# Side-chain changes in a minibinder designed against RimP

The starting design is a 63-residue minibinder that lays its third strand against a strand of the target, ribosome maturation factor RimP from Actinomycetaceae. Computation, rather than experiment, supplies every structure and binding outcome described here.

Target sequence: MAPTQIEEQVRALVEGIVTQAGAQLDAVTILKQNGDLVCRITVEEPLGAERLSSDALAEISRAISKAMDSADPISDAYMLEVSTPGLERELKKPEHWMRQIGGLVSVKLRNGDKVVGRVSQADEKSATVDTGAESHTIAYDEIKKARSRVDFGSWE

Starting binder: MILDEIFELEDSDGNRFRLRLVYDVDNDRLVITRERPKGPNPSSKEFSFEFKDGRFIVREYDR

In silico complex, binder last:
């Protein structure tokens, strides 16, 4: 799904703000939800850094809100939503997979097969998932949907 | 546990808007949602918030 022109405008507006605050812009999505127009902006820590604190997100959200108010790229009323992706997130681009190395994933392939395991490797075109029995190298083009999963191993 | 709080605020022009703060503790996901009224709003009051002691605290700043 290609981003809309307005999503690209918002991304261009806020990406520098997010980077200057020490974070990384993940996604901008504009959608209609329950009759409301929603501008959804997802931000996260740079690769290898500690997870964003609530204080950091609050500061980023405030800076984004100020920039959006000033530039006014969306003329209709809308809901500005700024969030972190959460521990369980959809993996939609290669960087999401690279961040998940060592972690659990649940993968639904376009052919209907499912793979559940740990990510051992990831690059720009594919990721390797270890199921315990074998390793699966999966091209991103083969994936219908993938999500990171919280590891409850502390009770095992 | 999900913390979900709604605050009703006024901008500097007296327009009411809503700020919703949601924290999904188990998924460590914070969602901050603010109403943005139609059209340009350069007089919008800047506000801040913090998550402290398991609660959201919201403050308005002067322009």
């Amino acid at each position: 799904m290609a981003p809309t022109q307005i999503e690209e405008q918002v991304r261009a507006l806020v990406e520098g703000i997010v980077t200057q605050a020490g974070a990384q812009l993940d996604a901008v999505t504009i959608l209609k939800q329950n009759g409301d127009l929603v501008c959804r902006i997802t931000v996260e820590e740079p690769l290898g850094a500690e997870r964003l604190s609530s204080d950091a997100l609050a500061e980023i959200s405030r800076a984004i809100s100020k920039a959006m108010d000033s530039a006014d790229p969306i003329s209709d009323a809308y809901m500005l939503e700024v969030s972190t992706p959460g521990l369980e997130r959809e993996l939609k681009k290669p960087e999401h997979w690279m961040r998940q190395i060592g972690g659990l994933v649940s993968v639904k392939l376009r052919n209907g097969d499912k793979v559940v395991g740990r990510v051992s490797q990831a690059d720009e075109k594919s990721a390797t998932v270890d199921t315990g029995a074998e390793s699966h190298t999966i091209a991103y083009d083969e994936i219908k949907k993938a999500r990171s999963r919280v590891d409850f191993g502390s009770w095992e | 546990m999900i913390l979900d709080e709604i605050f009703e605020l006024e901008d500097s022009d007296g327009n009411r808007f809503r700020l919703r703060l949601v924290y999904d503790v188990d998924n460590d996901r914070l969602v901050i949602t603010r109403e943005r009224p139609k059209g340009p709003n350069p007089s919008s009051k800047e506000f801040s918030f913090e998550f402290k002691d398991g609660r959201f605290i919201v403050r308005e700043y002067d322009r």

Binder residues 30, 32, 34 and 36 form backbone hydrogen bonds with target Thr84, Val82, Leu80 and Tyr78, respectively. Their side chains face a target helix that includes Leu57, Ser61 and Asp69, while those of residues 31, 33 and 35 rest on the target strand. Binder residues 27–29 meet the target loop at Thr84–Glu88.

Each candidate is made from, and compared with, the best design so far, called the parent. All changes are in the binder.

## Candidate 1

Ile32→Glu, Thr33→Glu and Glu35→Gln are predicted to weaken binding sharply, and no reliable complex emerges. In the parent, Ile32 lies against target Leu57, Ala58 and Ser61, and the other two residues touch target Met79. Burying a carboxylate at position 32 is plausibly costly, although the three effects cannot be separated.

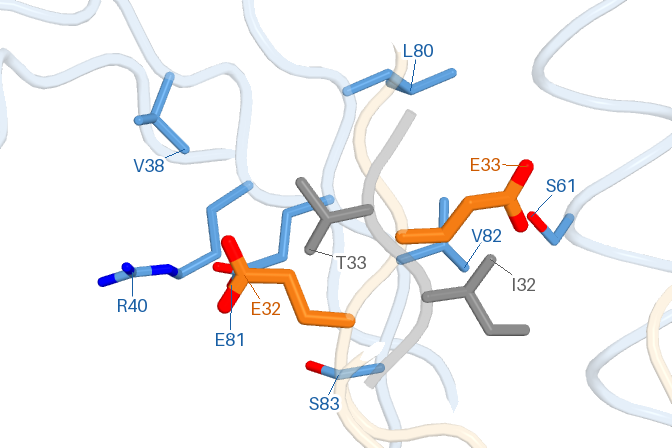
Ile32→Glu and Thr33→Glu overlaid on the parent's pose near target Ser61, Glu81 and Val82, with old side chains gray, new ones orange and target residues blue. Only one of the repeated predictions is pictured each time, with dashes for its possible hydrogen bonds; the text goes by what most predictions agree on, which may be fewer bonds.

## Candidate 2

With Asn41→Lys, predicted affinity increases greatly. The asparagine, in a binder loop, only grazes target Asp69, whereas lysine lies against it and forms a salt bridge with target Asp72. A long, positive side chain appears to suit this acidic patch. Elsewhere, binder Arg34 gains a hydrogen bond to target Ser61, and binder Glu46 loses its salt bridge to target Arg62. This candidate becomes the parent.

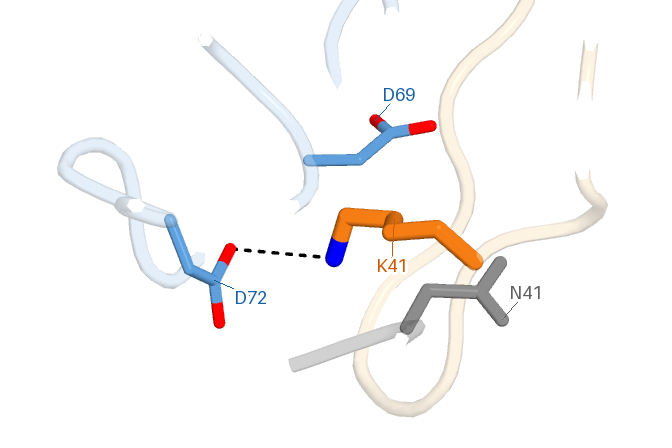
Asn41→Lys with target Asp69 and Asp72.

## Candidate 3

Ile32→Val improves the modelled interface. Valine gives up contact with target Ala58 but still meets Leu57 and Ser61 and keeps the backbone bond to Val82. The contacts do not explain the gain, though a smaller β-branched residue may fit more easily against the helix. Val32 is carried forward.

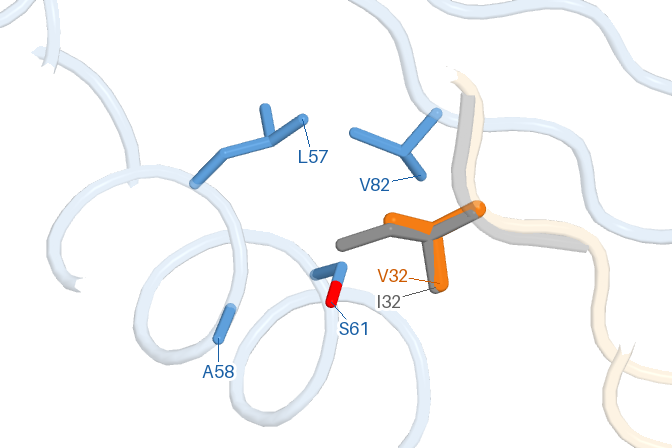
Ile32→Val with target Leu57, Ala58, Ser61 and Val82.

## Candidate 4

For Arg34→Gln, Arg36→Lys and Tyr61→Ile together, the predicted effect is negative. Gln34 lacks the arginine's hydrogen bonds to target Ser61 and bonds to Ser65 instead. Lys36 preserves the salt bridge to target Asp69 and also bonds to Ser65, while Ile61, like the tyrosine, touches target Arg62. The loss at position 34 is a possible cause.

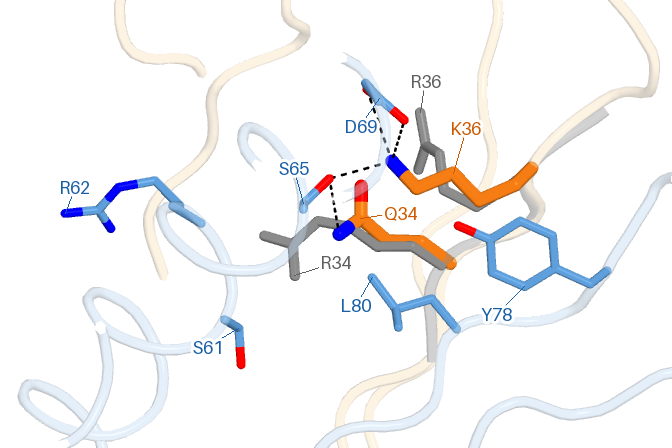
Arg36→Lys and Arg34→Gln with target Ser61, Ser65 and Asp69.

## Candidate 5

Phe47→Tyr causes a large decrease in predicted affinity. The phenylalanine, on the binder's fourth strand, has no stable target contact; tyrosine hydrogen-bonds to target Ser61 and contacts Arg62. Meanwhile, binder Arg34 shifts from target Ser61 to Ser65, and binder Glu50 approaches the like-charged target Asp55. The new contacts may come at the expense of a better arrangement.

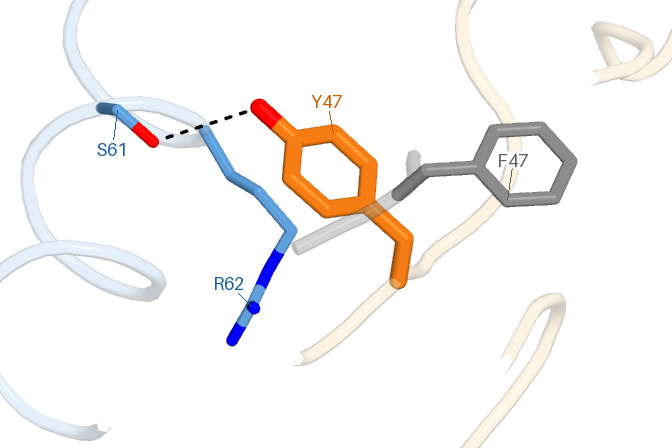
Phe47→Tyr with target Ser61 and Arg62, the parent overlaid on the new pose.

## Candidate 6

After Lys38→Ala, the modelled interface deteriorates markedly. The lysine extends from a binder loop onto target Ala77, and alanine holds no lasting contact there. Binder Arg34 again trades target Ser61 for Ser65. Length at position 38 probably helps secure this end of the paired strands.

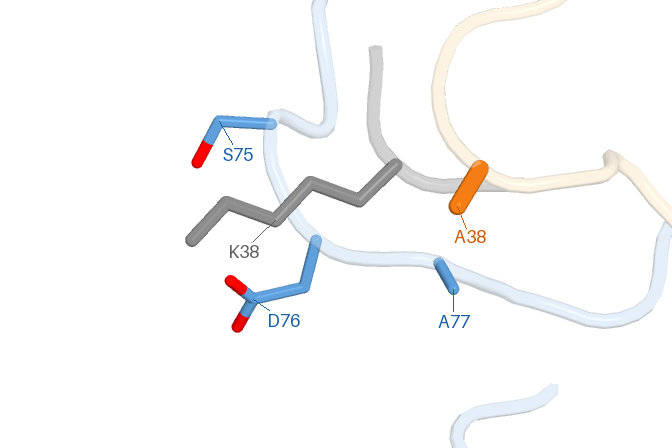
Lys38→Ala with target Asp76 and Ala77.

## Candidate 7

Combining Arg36→Lys, Phe47→Tyr and Tyr61→Ile is predicted to weaken binding. Lys36 again engages target Ser65 and Asp69. Tyr47 gains contact with target Arg62 as Ile61 largely loses it, and binder Arg34 loses a hydrogen bond to target Ser61. Tyr47 is a reasonable suspect, given its predicted cost alone.

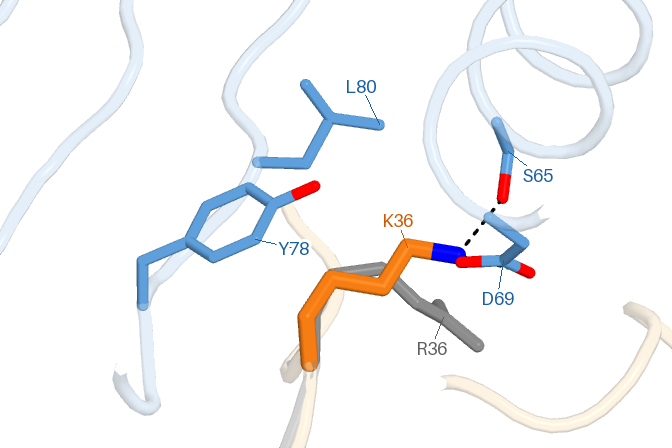
Arg36→Lys with target Ser65, Asp69, Tyr78 and Leu80.

## Candidate 8

Thr33→Ala, Pro42→Tyr and Phe49→Trp have a strongly negative predicted effect. Trp49 spreads from target Ala58 onto Ser54 and Leu57, Ala33 adds target Glu81 to its Met79 contact, and residue 42 remains peripheral. Binder Arg34 loses a bond to target Ser61. Broader contact does not help here, and no single change can be blamed.

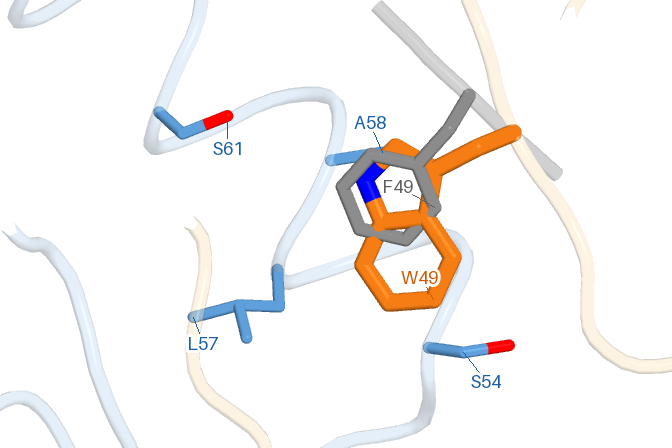
Phe49→Trp with target Ser54, Leu57 and Ala58.

## Candidate 9

Predicted affinity decreases with Arg34→Gln alone. Arginine hydrogen-bonds to both the side chain and backbone of target Ser61 and rests on Ser65. Glutamine retains only the backbone pairing with target Leu80, suggesting that arginine's reach and multiple donors matter.

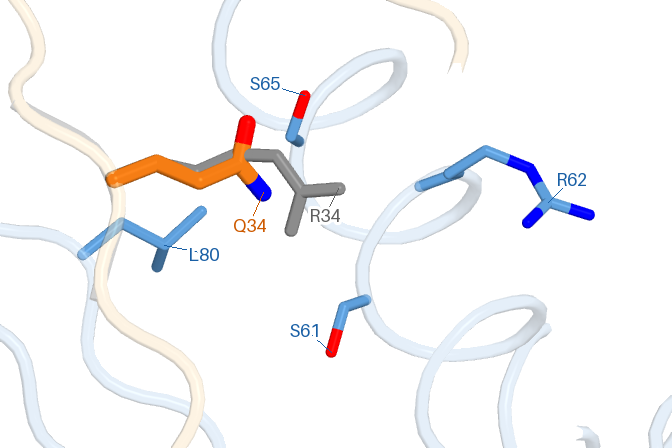
Arg34→Gln with target Ser61, Ser65 and Leu80.

## Candidate 10

The modelled interface deteriorates with Arg29→Gln, Leu30→Lys and Arg63→Lys. Gln29 preserves the contacts with target Thr84, Pro85 and Gly86, and residue 63 stays clear of the target. Lys30 keeps its backbone bonds but loses target Leu57. This lost hydrophobic contact may contribute, although it is not tested separately.

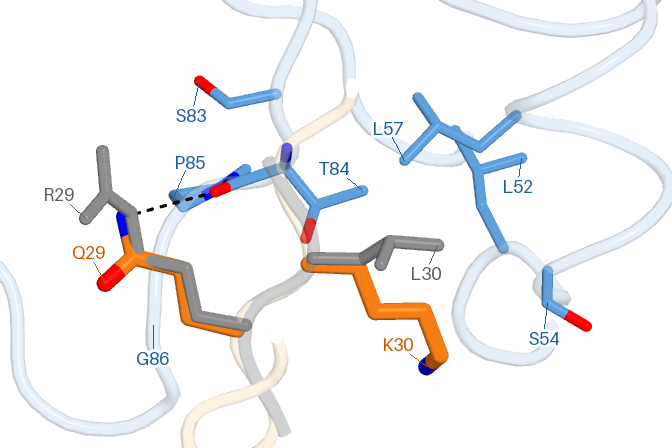
Leu30→Lys and Arg29→Gln with target Ser54, Leu57, Thr84 and Pro85.

## Candidate 11

Glu35→His is predicted to weaken binding. Both side chains lie on target Met79, so the local contacts offer no explanation. Binder Arg34 loses a hydrogen bond to target Ser61, which hints at an indirect effect.

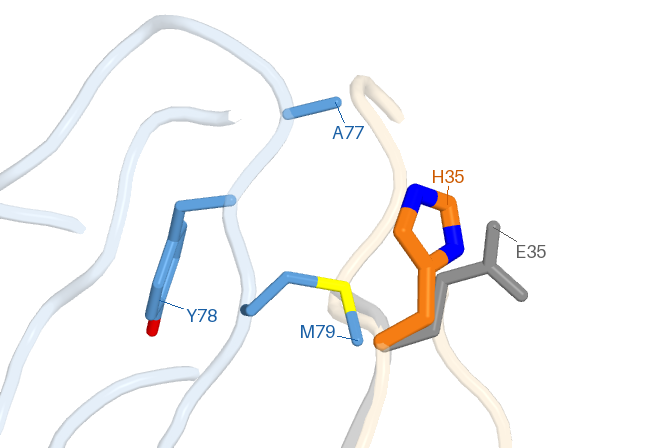
Glu35→His with target Met79.

## Candidate 12

With Val31→Pro, Phe49→Asn and Arg63→Met, predicted affinity decreases steeply, leaving no dependable binding geometry. In the parent, Val31 touches target Glu81 and Ser83, Phe49 covers target Ala58, and Arg63 has no persistent contact. Proline lacks an amide hydrogen and could distort the pairing strand, while losing the aromatic ring may add to the cost.

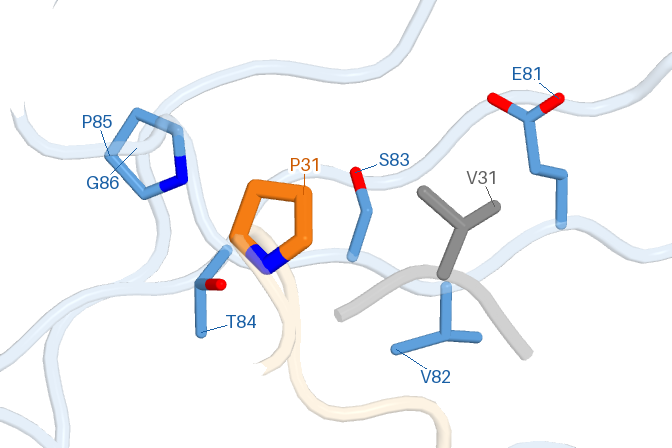
Val31→Pro overlaid on the parent's pose near target Glu81 and Ser83.

## Candidate 13

The predicted effect of Arg29→Thr is large and negative. Arginine hydrogen-bonds to the backbone of target Thr84 and lies along Pro85 and Gly86, whereas threonine merely brushes target Arg51 and Thr84. Since glutamine retains the original contacts in candidate 10, they seem to need a long polar side chain more than a charge.

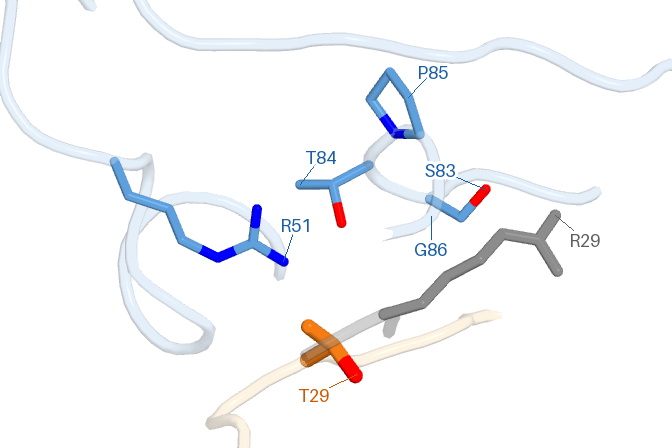
Arg29→Thr with target Arg51, Thr84, Pro85 and Gly86.

## Candidate 14

Arg29→Leu, Pro37→Ser and Lys38→Arg are predicted to weaken binding severely, and the binder's placement becomes uncertain. Leucine cannot supply the side-chain hydrogen bond to target Thr84. The other two changes alter the loop beside target Ala77, so both ends of the interface may be disturbed.

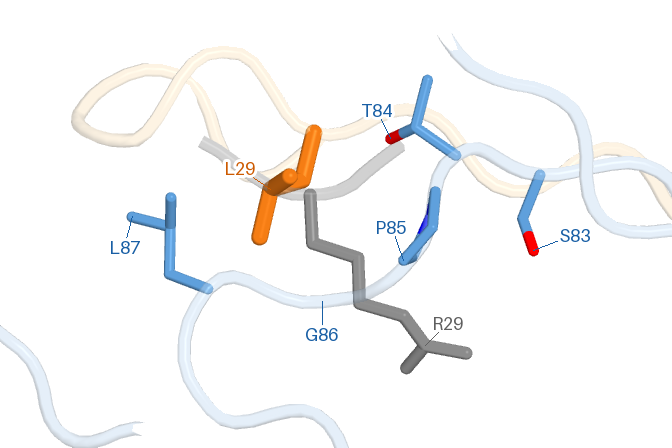
Arg29→Leu with target Thr84, Pro85 and Gly86.

## Candidate 15

Val31→Thr, Val32→Leu and Arg34→Gln together decrease predicted affinity. Thr31 keeps contact with target Glu81 and Ser83, Leu32 exchanges target Leu57 for Ala58, and Gln34 again loses target Ser61. Gln34 is unfavorable alone and could account for the result.

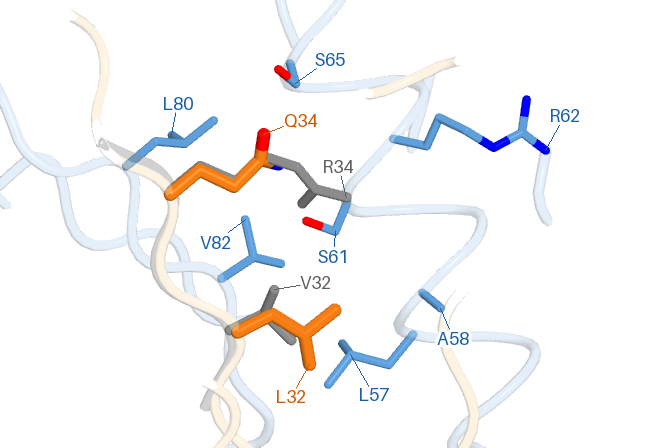
Val32→Leu and Arg34→Gln with target Leu57, Ala58, Ser61 and Ser65.

## Candidate 16

With Val31→Thr, Arg36→Lys and Glu46→Asp, the modelled interface improves. Thr31 preserves valine's contacts, and Lys36 adds a hydrogen bond to target Ser65 while keeping the Asp69 salt bridge. Asp46 withdraws from target Arg62, which now bonds to binder Ser48, and binder Arg63 gains a salt bridge to target Asp69.

Thr31 and Lys36 also occur in less favorable candidates, and Asp46 is never tested alone, so the credit belongs to the combination. All three pass to the new parent.

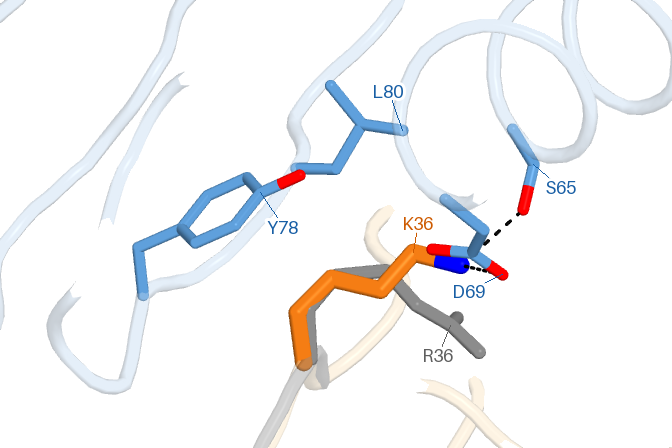
Arg36→Lys with target Ser65, Asp69, Tyr78 and Leu80.

## Candidate 17

Leu30→Thr decreases predicted affinity substantially. Threonine still touches target Ser54 and Leu57, keeps the backbone bonds to Thr84 and adds a hydrogen bond to Ser54. However, the new contacts of binder Ser48 and Arg63 disappear. The smaller, polar residue may fill this site less well and let the binder shift.

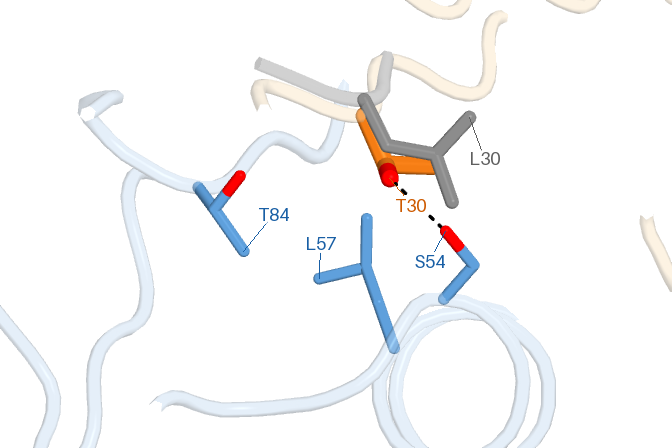
Leu30→Thr with target Ser54, Leu57 and Thr84.

## Candidate 18

Asp28→Gln leaves predicted affinity essentially unchanged. A neutral hydrogen bond and added packing replace the salt bridge to target Arg51, and contact with target Leu87 persists. The charge appears dispensable, but the parent keeps Asp28.

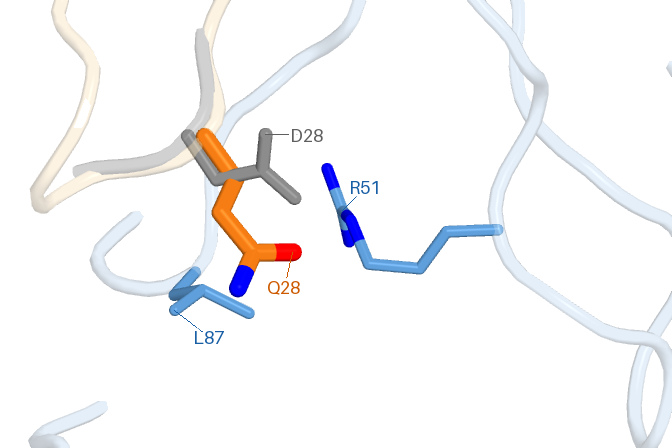
Asp28→Gln with target Arg51 and Leu87.

## Candidate 19

For Leu30→Met, Thr33→Phe and Phe51→Asp, the predicted effect is strongly negative, with no credible docked structure. In the parent, Leu30 meets target Ser54 and Leu57, Thr33 meets target Met79 and Glu81, and Phe51 hardly reaches the target. Replacing Phe51 with a charge might destabilize the binder itself, but the cause is unresolved.

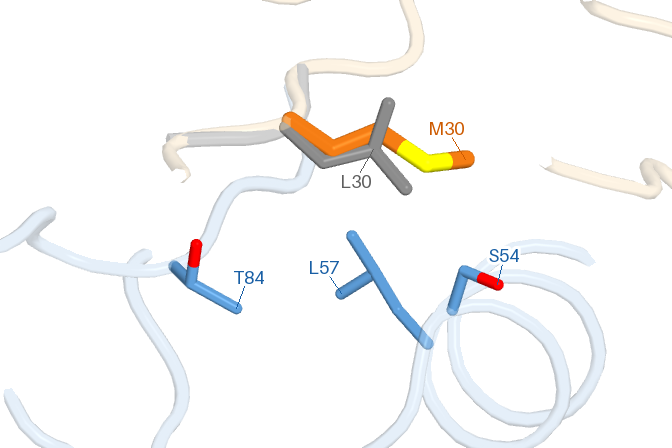
Leu30→Met with target Ser54, Leu57 and Thr84.

## The best design and what the predictions favor

Candidate 16 is the best overall, carrying Val31→Thr, Ile32→Val, Arg36→Lys, Asn41→Lys and Glu46→Asp. Its interface is modelled with confidence, and its predicted binding is much stronger than that of the starting design.

Final binder: MILDEIFELEDSDGNRFRLRLVYDVDNDRLTVTREKPKGPKPSSKDFSFEFKDGRFIVREYDR

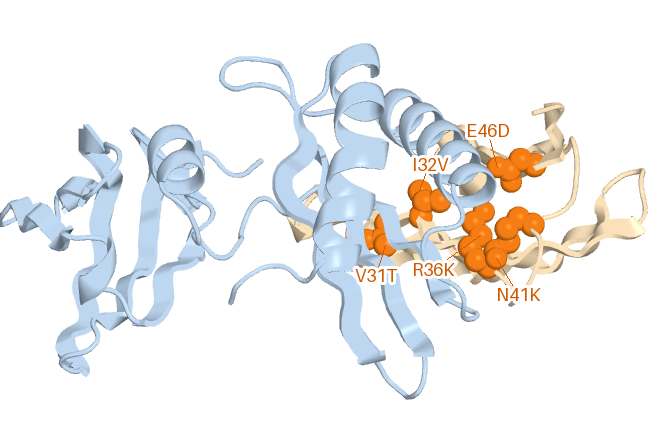
The final complex, with the target pale blue, the binder pale orange and side chains that differ from the start as orange spheres.

The predictions favor an intact binder strand paired with target Tyr78–Thr84, with Leu30 and a compact Val32 against target Leu57. They favor long polar side chains along it: Arg29 for the backbone of target Thr84, Arg34 for target Ser61 and Lys38 beside target Ala77. Positive charge suits target Asp69 and Asp72, most clearly at binder position 41, with support from positions 36 and 63. Binder position 28 accepts aspartate or glutamine.

The models disfavor threonine at binder position 29 or 30, glutamine at 34, histidine at 35, alanine at 38 and tyrosine at 47. Proline within the pairing strand and charge at position 30 or 32 also look risky, though that evidence comes only from combined changes. An extra hydrogen bond or a bulkier side chain is not enough to raise predicted affinity, particularly when existing contacts are lost.